Side-chain replacements in a minibinder designed against PqqD

The target was coenzyme PQQ synthesis protein D (PqqD) from Bacillota.

Target sequence: MKIKEGLILRNIAGSTVVVSTGEASLDFYGMIKLNQTGKVVWEGIDKGLSEKEIVLKLLDEYDVEKDIIESDVHNMINQMYEAGFLVDE

Starting binder sequence: MKKKKKKEKGYKKVTPPMEITEDPFEILDFLEKSISKDDYEFIVKLAIAIVRKNASRLSAKKLKELRKLLRKIVLKAQRLAEEEEEEEEEEEEQ

The predicted pose of the binder on its target:
Amino acid sequence: MKIKEGLILRNIAGSTVVVSTGEASLDFYGMIKLNQTGKVVWEGIDKGLSEKEIVLKLLDEYDVEKDIIESDVHNMINQMYEAGFLVDE
Amino acid sequence: MKKKKKKEKGYKKVTPPMEITEDPFEILDFLEKSISKDDYEFIVKLAIAIVRKNASRLSAKKLKELRKLLRKIVLKAQRLAEEEEEEEEEEEEQ
Repeated sequence: MKIKEGLILRNIAGSTVVVSTGEASLDFYGMIKLNQTGKVVWEGIDKGLSEKEIVLKLLDEYDVEKDIIESDVHNMINQMYEAGFLVDE
Repeated sequence: MKKKKKKEKGYKKVTPPMEITEDPFEILDFLEKSISKDDYEFIVKLAIAIVRKNASRLSAKKLKELRKLLRKIVLKAQRLAEEEEEEEEEEEEQ
């Protein structure tokens, strides 16, 4: 899985946001806000990490149960697919 | 794990990892409140793009209101740009 071209991650006033840079690449009219976990997921996908690798990275960074992180990562990836932000390689 | 690397305290479930906002009024309100010397050029470009992407989906009345918000952002950016120029001139004259 791979993020569609034309989505740019920026920090605005301490918030991590993702926006579309071009009309031709995406039919997206909004703004995406990411919390700290969402930033790790987004950047991990952009670097080519698998869902499992992203979960492992988050488990190393947070003191929390594995099931909770797995659910949050899985749900975010599904949300990204449903919104049309991901393409299969 | 008994001895661990530094970890973030308290993984919070209250905030979802990703939130999508498609309301252009909410987006421009956020940008207007967030604009600063670090990002005013990017924010103006983004705000213009948001208005353009939504223009065909809004009534003439709503589009007029959205453009008023865009004007607020542009004016703030102009003020920030003028402040930056003044600071640069003062540094060069010293």

All structures and binding effects described here were inferred by computation, not observed in experiments.

The first step applied F30S/L46N to the starting design, and computed binding went down sharply. F30, in the binder's first helix, had rested against target I12, V17 and M31, and L46, in the second helix, against target V19. The variant could not be placed reliably on the target, possibly because small polar side chains covered this hydrophobic surface poorly. The starting design remained the current lead.

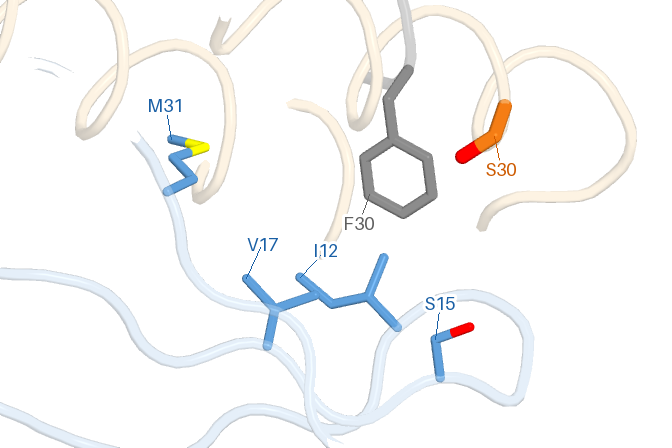
F30S is shown with the old side chain in gray, the new one in orange, and target I12, S15, V17 and M31 in blue. Throughout, dashed lines are the polar contacts of just the one model drawn; the description keeps to bonds found in a majority of the models.

E8D/K53R was predicted to be tolerated, with no clear change, and was not carried forward. In the binder's N-terminal loop, D8 still touched target Y62, while its backbone hydrogen bond moved from target E61 to D63. In the second helix, R53 stayed against target Y29 but lacked lysine's hydrogen bond to target S20. Conserving both charges and both tyrosine contacts may have limited the effect.

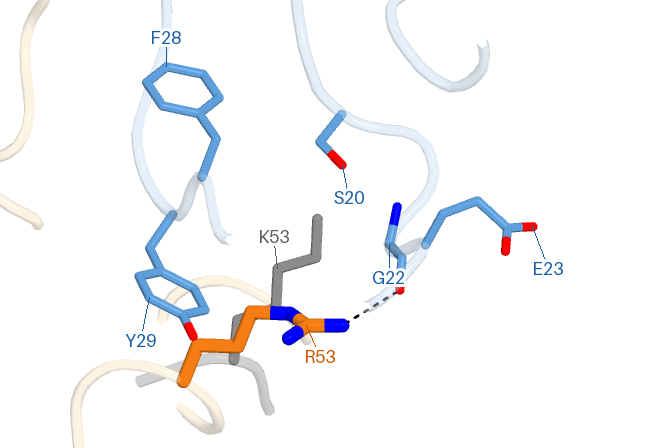
K53R is shown among target S20, G22, E23, F28 and Y29.

E8D/Y11K/I50A scored below the current lead. The binder's loop residue Y11 had lain against target Y62, V64, I68, I69 and D72, also hydrogen bonding to D72. In the variant the binder shifted, and neither K11 nor D8 held a stable contact; position 50, in the second helix, was marginal before and after. Since E8D had been tolerated in the previous pair, losing the aromatic ring was a plausible cause, though not an isolated one.

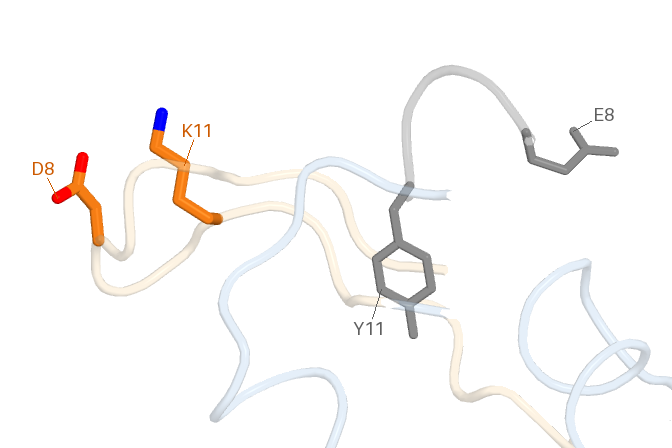
Y11K and E8D are shown with the old binder laid onto the new pose and no target residue near enough to draw.

T15G/P17K/E19V was predicted to bind better and became the current lead. In the loop before the binder's strand, G15 kept a backbone hydrogen bond to target N35 and added one to T37. K17 engaged N35 more closely but gave up proline's contacts with target T37 and M76. Binder P16 lost its bond to N35 and settled against target T37, V41 and D72, while strand residue V19 preserved the backbone pairing with target K33. The loop may have found a better fit, but no single replacement could be credited.

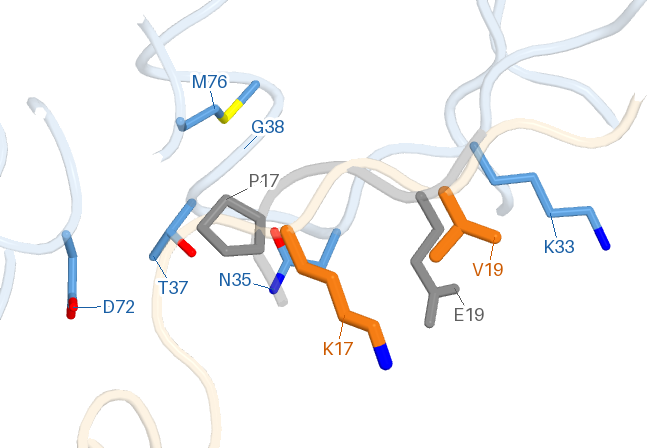
P17K and E19V are shown beside target K33, N35, T37, D72 and M76.

With K7I/K17W/R57I, computed binding went down. W17 reached a broad target patch that included V41, L58, I69, V73 and M76. However, I7 lost the loop lysine's hydrogen bond to the target L59 backbone and its contacts along D60 to D63, and binder E8 also let go. In the second helix, I57 lost arginine's contact with target Y29. These losses may have outweighed whatever the tryptophan offered.

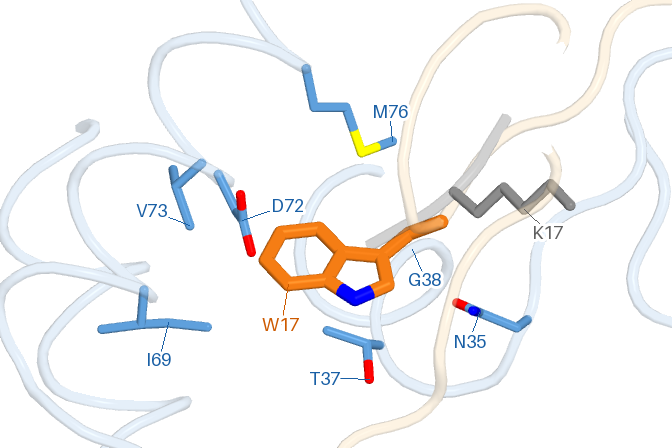
K17W is shown with target N35, T37, I69, D72, V73 and M76.

The step K7S/F42E was predicted to be damaging. S7 only grazed target D63, and binder E8 again left target E61 and Y62, suggesting that the long lysine helped hold the loop on this acidic stretch. In the second helix, E42 formed a salt bridge with target R10 but surrendered phenylalanine's hydrophobic contact with target I12.

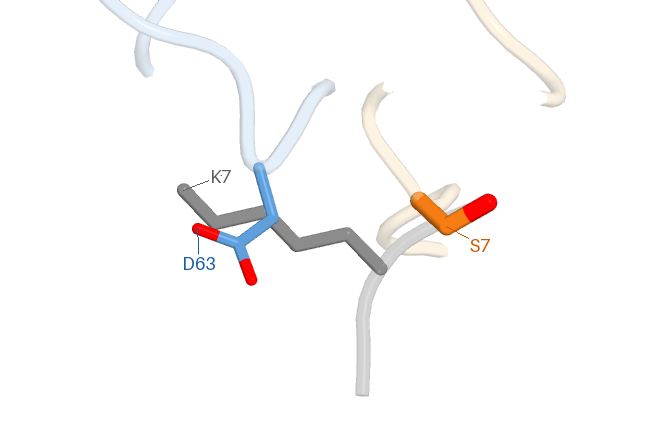
K7S is shown near target D63, with the old binder laid onto the new pose.

I27Y/F30Q/F42D brought a large predicted loss. In the first helix, Y27 added contact with target Y29 and a hydrogen bond to the target G30 backbone. Yet where F30 had spanned target I12, S15, V17, M31 and K33, Q30 reached only M31, and D42 lost hold of target R10 and I12. Exchanging both rings for polar groups probably left this surface poorly covered.

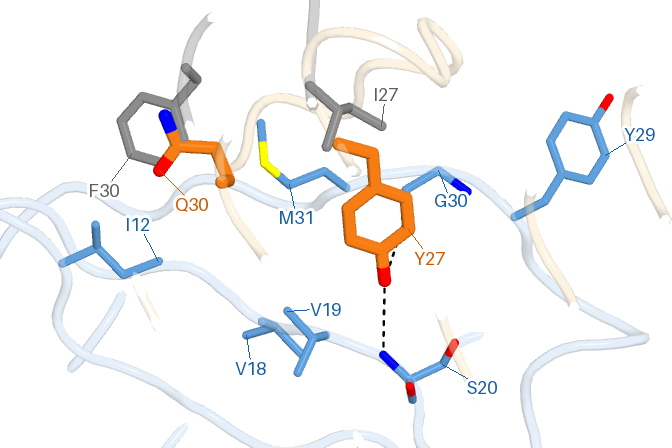
I27Y and F30Q are shown with target I12, V19, Y29, G30 and M31.

I27M/L31A, both in the first helix, was predicted to bind worse. M27 met target G30 and M31 as isoleucine had, A31 lost leucine's faint contact with target I12, and binder R57 left target Y29. These modest changes did not clearly explain the result.

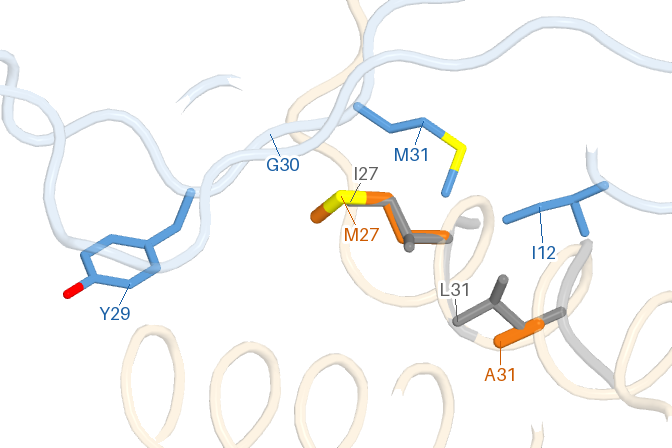
I27M and L31A are shown beside target I12, Y29, G30 and M31.

E8Y/T21R/F30V scored far below the current lead. Y8 lost the backbone bond to target E61 and the contact with Y62, whereas R21, on the binder's strand, kept its backbone pairing with target M31. Of the target residues beneath F30, V30 retained only M31. Valine is nonpolar but short, which suggested that this position needed reach as well as hydrophobicity, although the other replacements could have contributed.

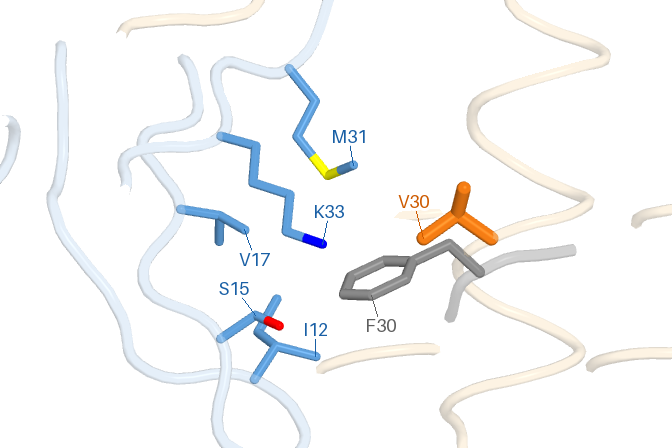
F30V is shown against target I12, S15, V17, M31 and K33.

Computed binding went down with F30L/L46V. L30 retained target I12 and M31 but not S15, V17 or K33, while V46 still touched target V19. Binder K7 and R57 also lost contact with target D60 and Y29, respectively. Leucine appeared to be only a partial substitute for a broad, flat ring.

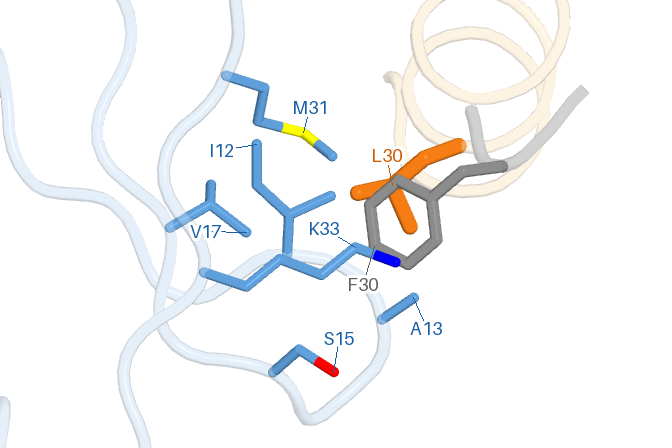
F30L is shown with target I12, A13, S15, V17, M31 and K33.

M18S/K53A was predicted to be severely damaging. On the binder's strand, M18 had nestled among target I32, L34, Q79, M80 and F85, while K53 had hydrogen bonded to target S20 and leaned on Y29. No dependable bound arrangement emerged for the variant. Serine probably could not fill the largely hydrophobic methionine site, but that effect could not be separated from shortening the lysine.

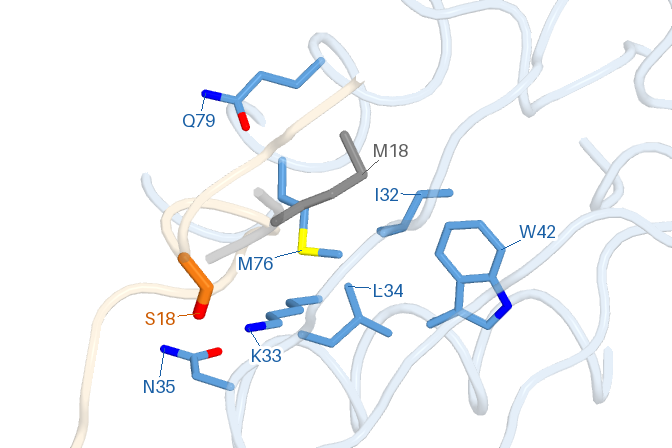
M18S is shown near target I32, L34, M76 and Q79, with the variant laid onto the earlier design's pose.

In the second helix, I43N/L46S produced a large predicted loss. Position 43 was peripheral with either side chain, but S46 lost leucine's contact with target V19 and merely brushed target T21. A new salt bridge between binder D39 and target R10 evidently did not compensate. As in the first step, the result was consistent with a need for a nonpolar residue at position 46.

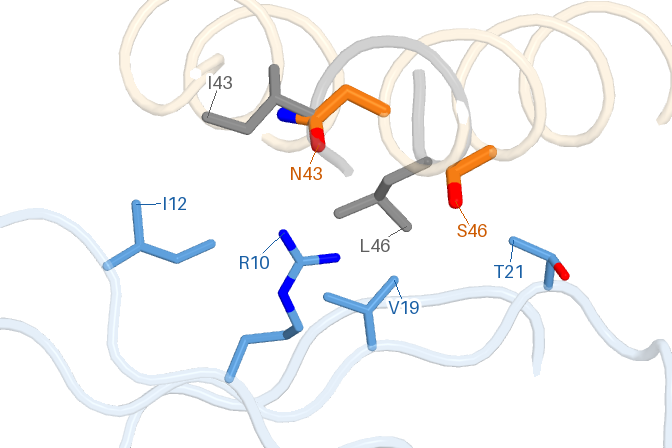
L46S and I43N are shown beside target R10, I12, V19 and T21.

E22Q/I27L/F42W was predicted to bind far worse. Q22, in the loop after the strand, gained contact with target F28, L27 kept target G30 and M31, and W42 added target V19 to R10 and I12. Binder F30 lost target K33, but the contacts did not account for so large a decline.

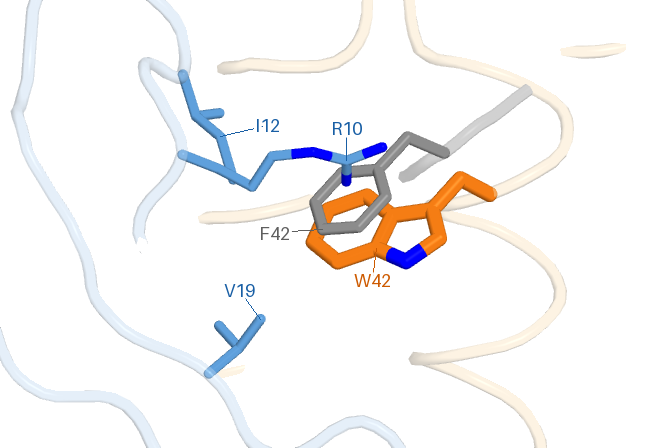
F42W is shown with target R10, I12 and V19.

E22L/R57K scored about level with the current lead and was not retained. L22 lay against target F28, which glutamate had only skimmed, and K57 lost arginine's contact with target Y29. Either the changes offset each other or neither mattered much.

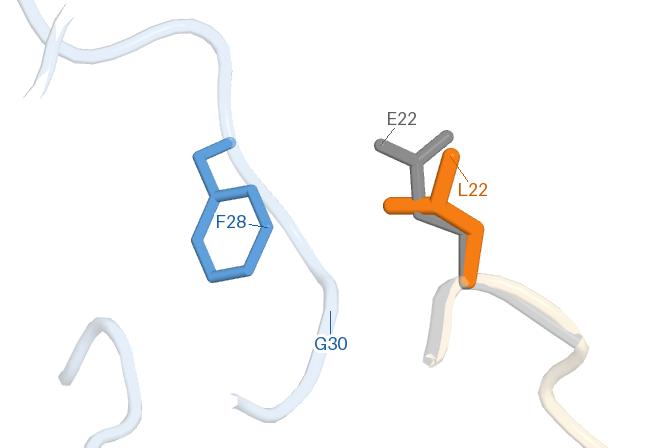
E22L is shown next to target F28 and G30.

T21I/F30W gave a predicted gain and became the current lead. I21 kept the strand's backbone pairing with target M31 and added contact with target K33. W30 covered the same target residues as phenylalanine, namely I12, S15, V17, M31 and K33, while binder F42, L46 and A49 all gained contact with target T21. The larger ring may have covered its patch more fully, and isoleucine may have suited the aliphatic part of the target lysine, but their contributions were not separated.

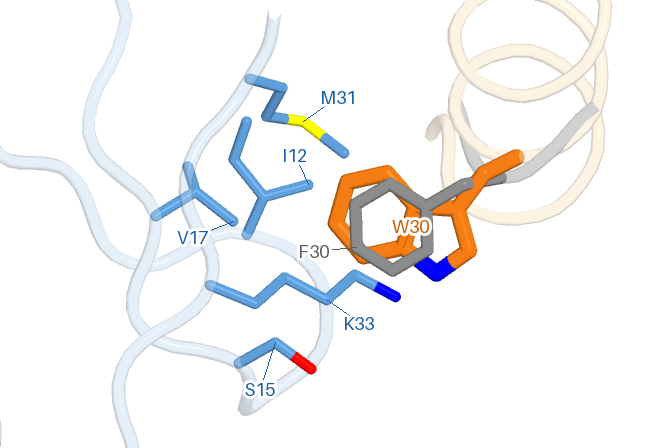
F30W is shown against target I12, S15, V17, M31 and K33.

E22L/S34N left computed binding essentially unchanged, and the current lead was kept. This time L22 made only glancing contact with target F28 and G30. In the first helix, N34 sat more firmly on target A13 than serine had, while binder N54 lost a hydrogen bond to the target Y29 backbone. Both replaced positions seemed peripheral.

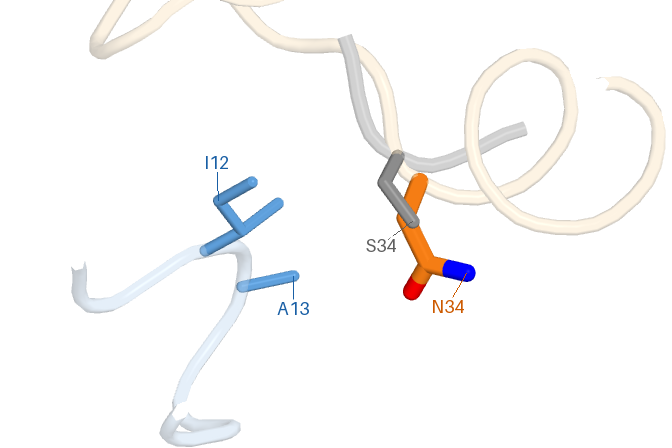
S34N is shown beside target I12 and A13.

K17E/I27R scored far below the current lead. E17 preserved lysine's interactions with target N35, and R27 stayed on target G30 and M31 while adding a hydrogen bond to the Y29 backbone. Elsewhere, binder I43 left target I12, and L46 and A49 left target T21. A long, charged residue at position 27 may have disturbed the seating of the helices, though the charge reversal at position 17 could also have mattered.

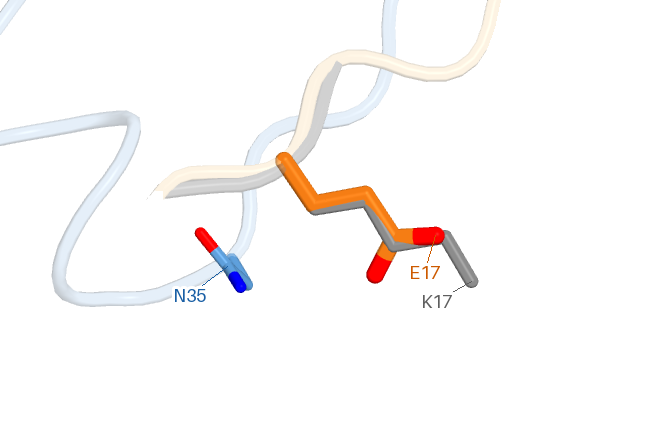
K17E is shown with target N35.

E8D/K17R was predicted to be tolerated but offered no advantage and was not adopted. D8 kept target Y62 without the backbone bond to E61, and R17 maintained the backbone bonds to target N35. Like the earlier charge-conserving pair, these replacements appeared to leave the interface largely intact.

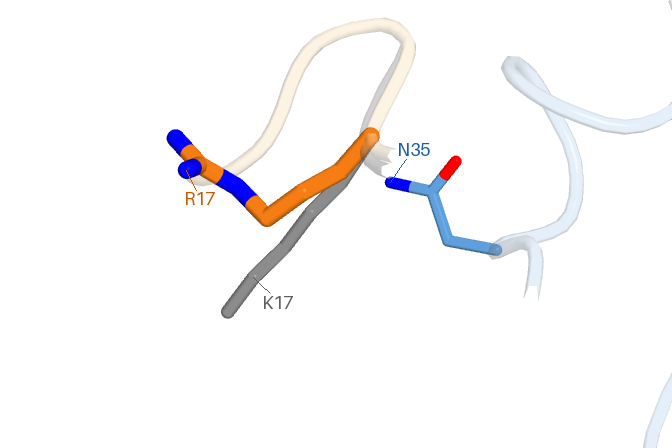
K17R is shown next to target N35.

D39I/R52L was predicted to bind worse. I39, in the loop between the helices, made firmer contact with target I12 than aspartate had, while position 52, in the second helix, had no lasting target contact in either form. Binder F42 lost target V19 and T21, and L46 also lost target T21, suggesting an indirect effect on how that helix lay.

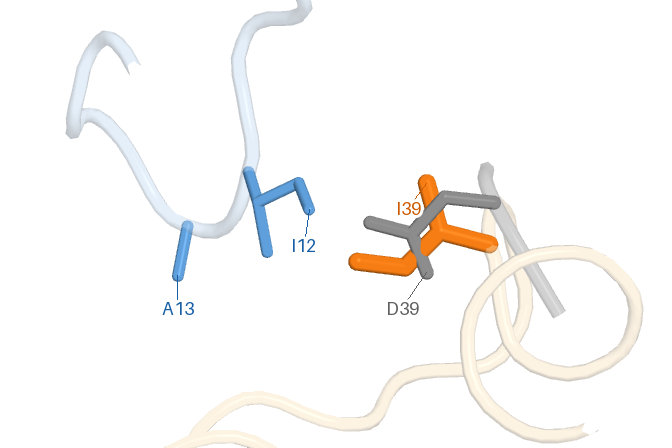
D39I is shown near target I12 and A13.

The best design overall carried T15G/P17K/E19V/T21I/F30W. It was predicted to bind far better than the starting design, and its interface was modelled with confidence.

Final binder sequence: MKKKKKKEKGYKKVGPKMVIIEDPFEILDWLEKSISKDDYEFIVKLAIAIVRKNASRLSAKKLKELRKLLRKIVLKAQRLAEEEEEEEEEEEEQ

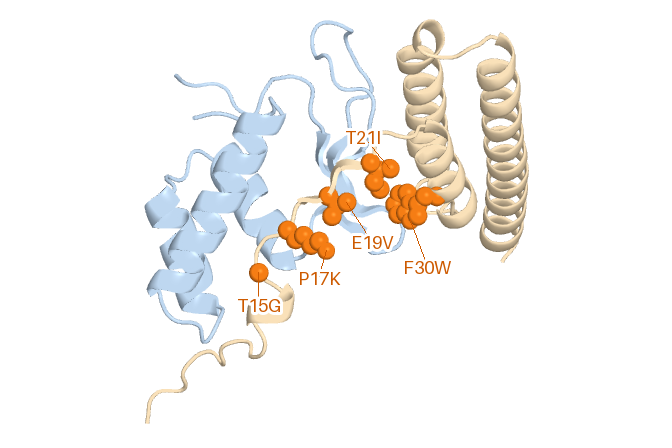
The whole final complex is shown with the target in pale blue, the binder in pale orange, and side chains that differ from the start as orange spheres.

Taken together, the predictions favored a binder whose residues 15 to 21 made backbone hydrogen bonds along target M31, K33, N35 and T37, with M18 and I20 supplying hydrophobic contacts around target F85. G15, K17 and V19 were favored as a group, as were I21 and W30. On the helices, the preferred pattern was a large aromatic residue at position 30 over target I12, V17 and M31, supported by isoleucine at 27, phenylalanine at 42 and leucine at 46. In the N-terminal loop, it was lysine at 7, an acidic residue at 8 and tyrosine at 11, gathered around target Y62. A long basic residue at 53 lay against target Y29.

The predictions disfavored designs with smaller or polar residues at positions 18, 30 and 46, acidic residues at 42, or replacements of K7 or Y11, although each of these came with other changes. Charge-conserving exchanges at 8, 17 and 53 were tolerated. Extra contacts alone were a poor guide, since designs with tryptophan at 17 or 42, or a new salt bridge to target R10, still scored below the lead from which they were made.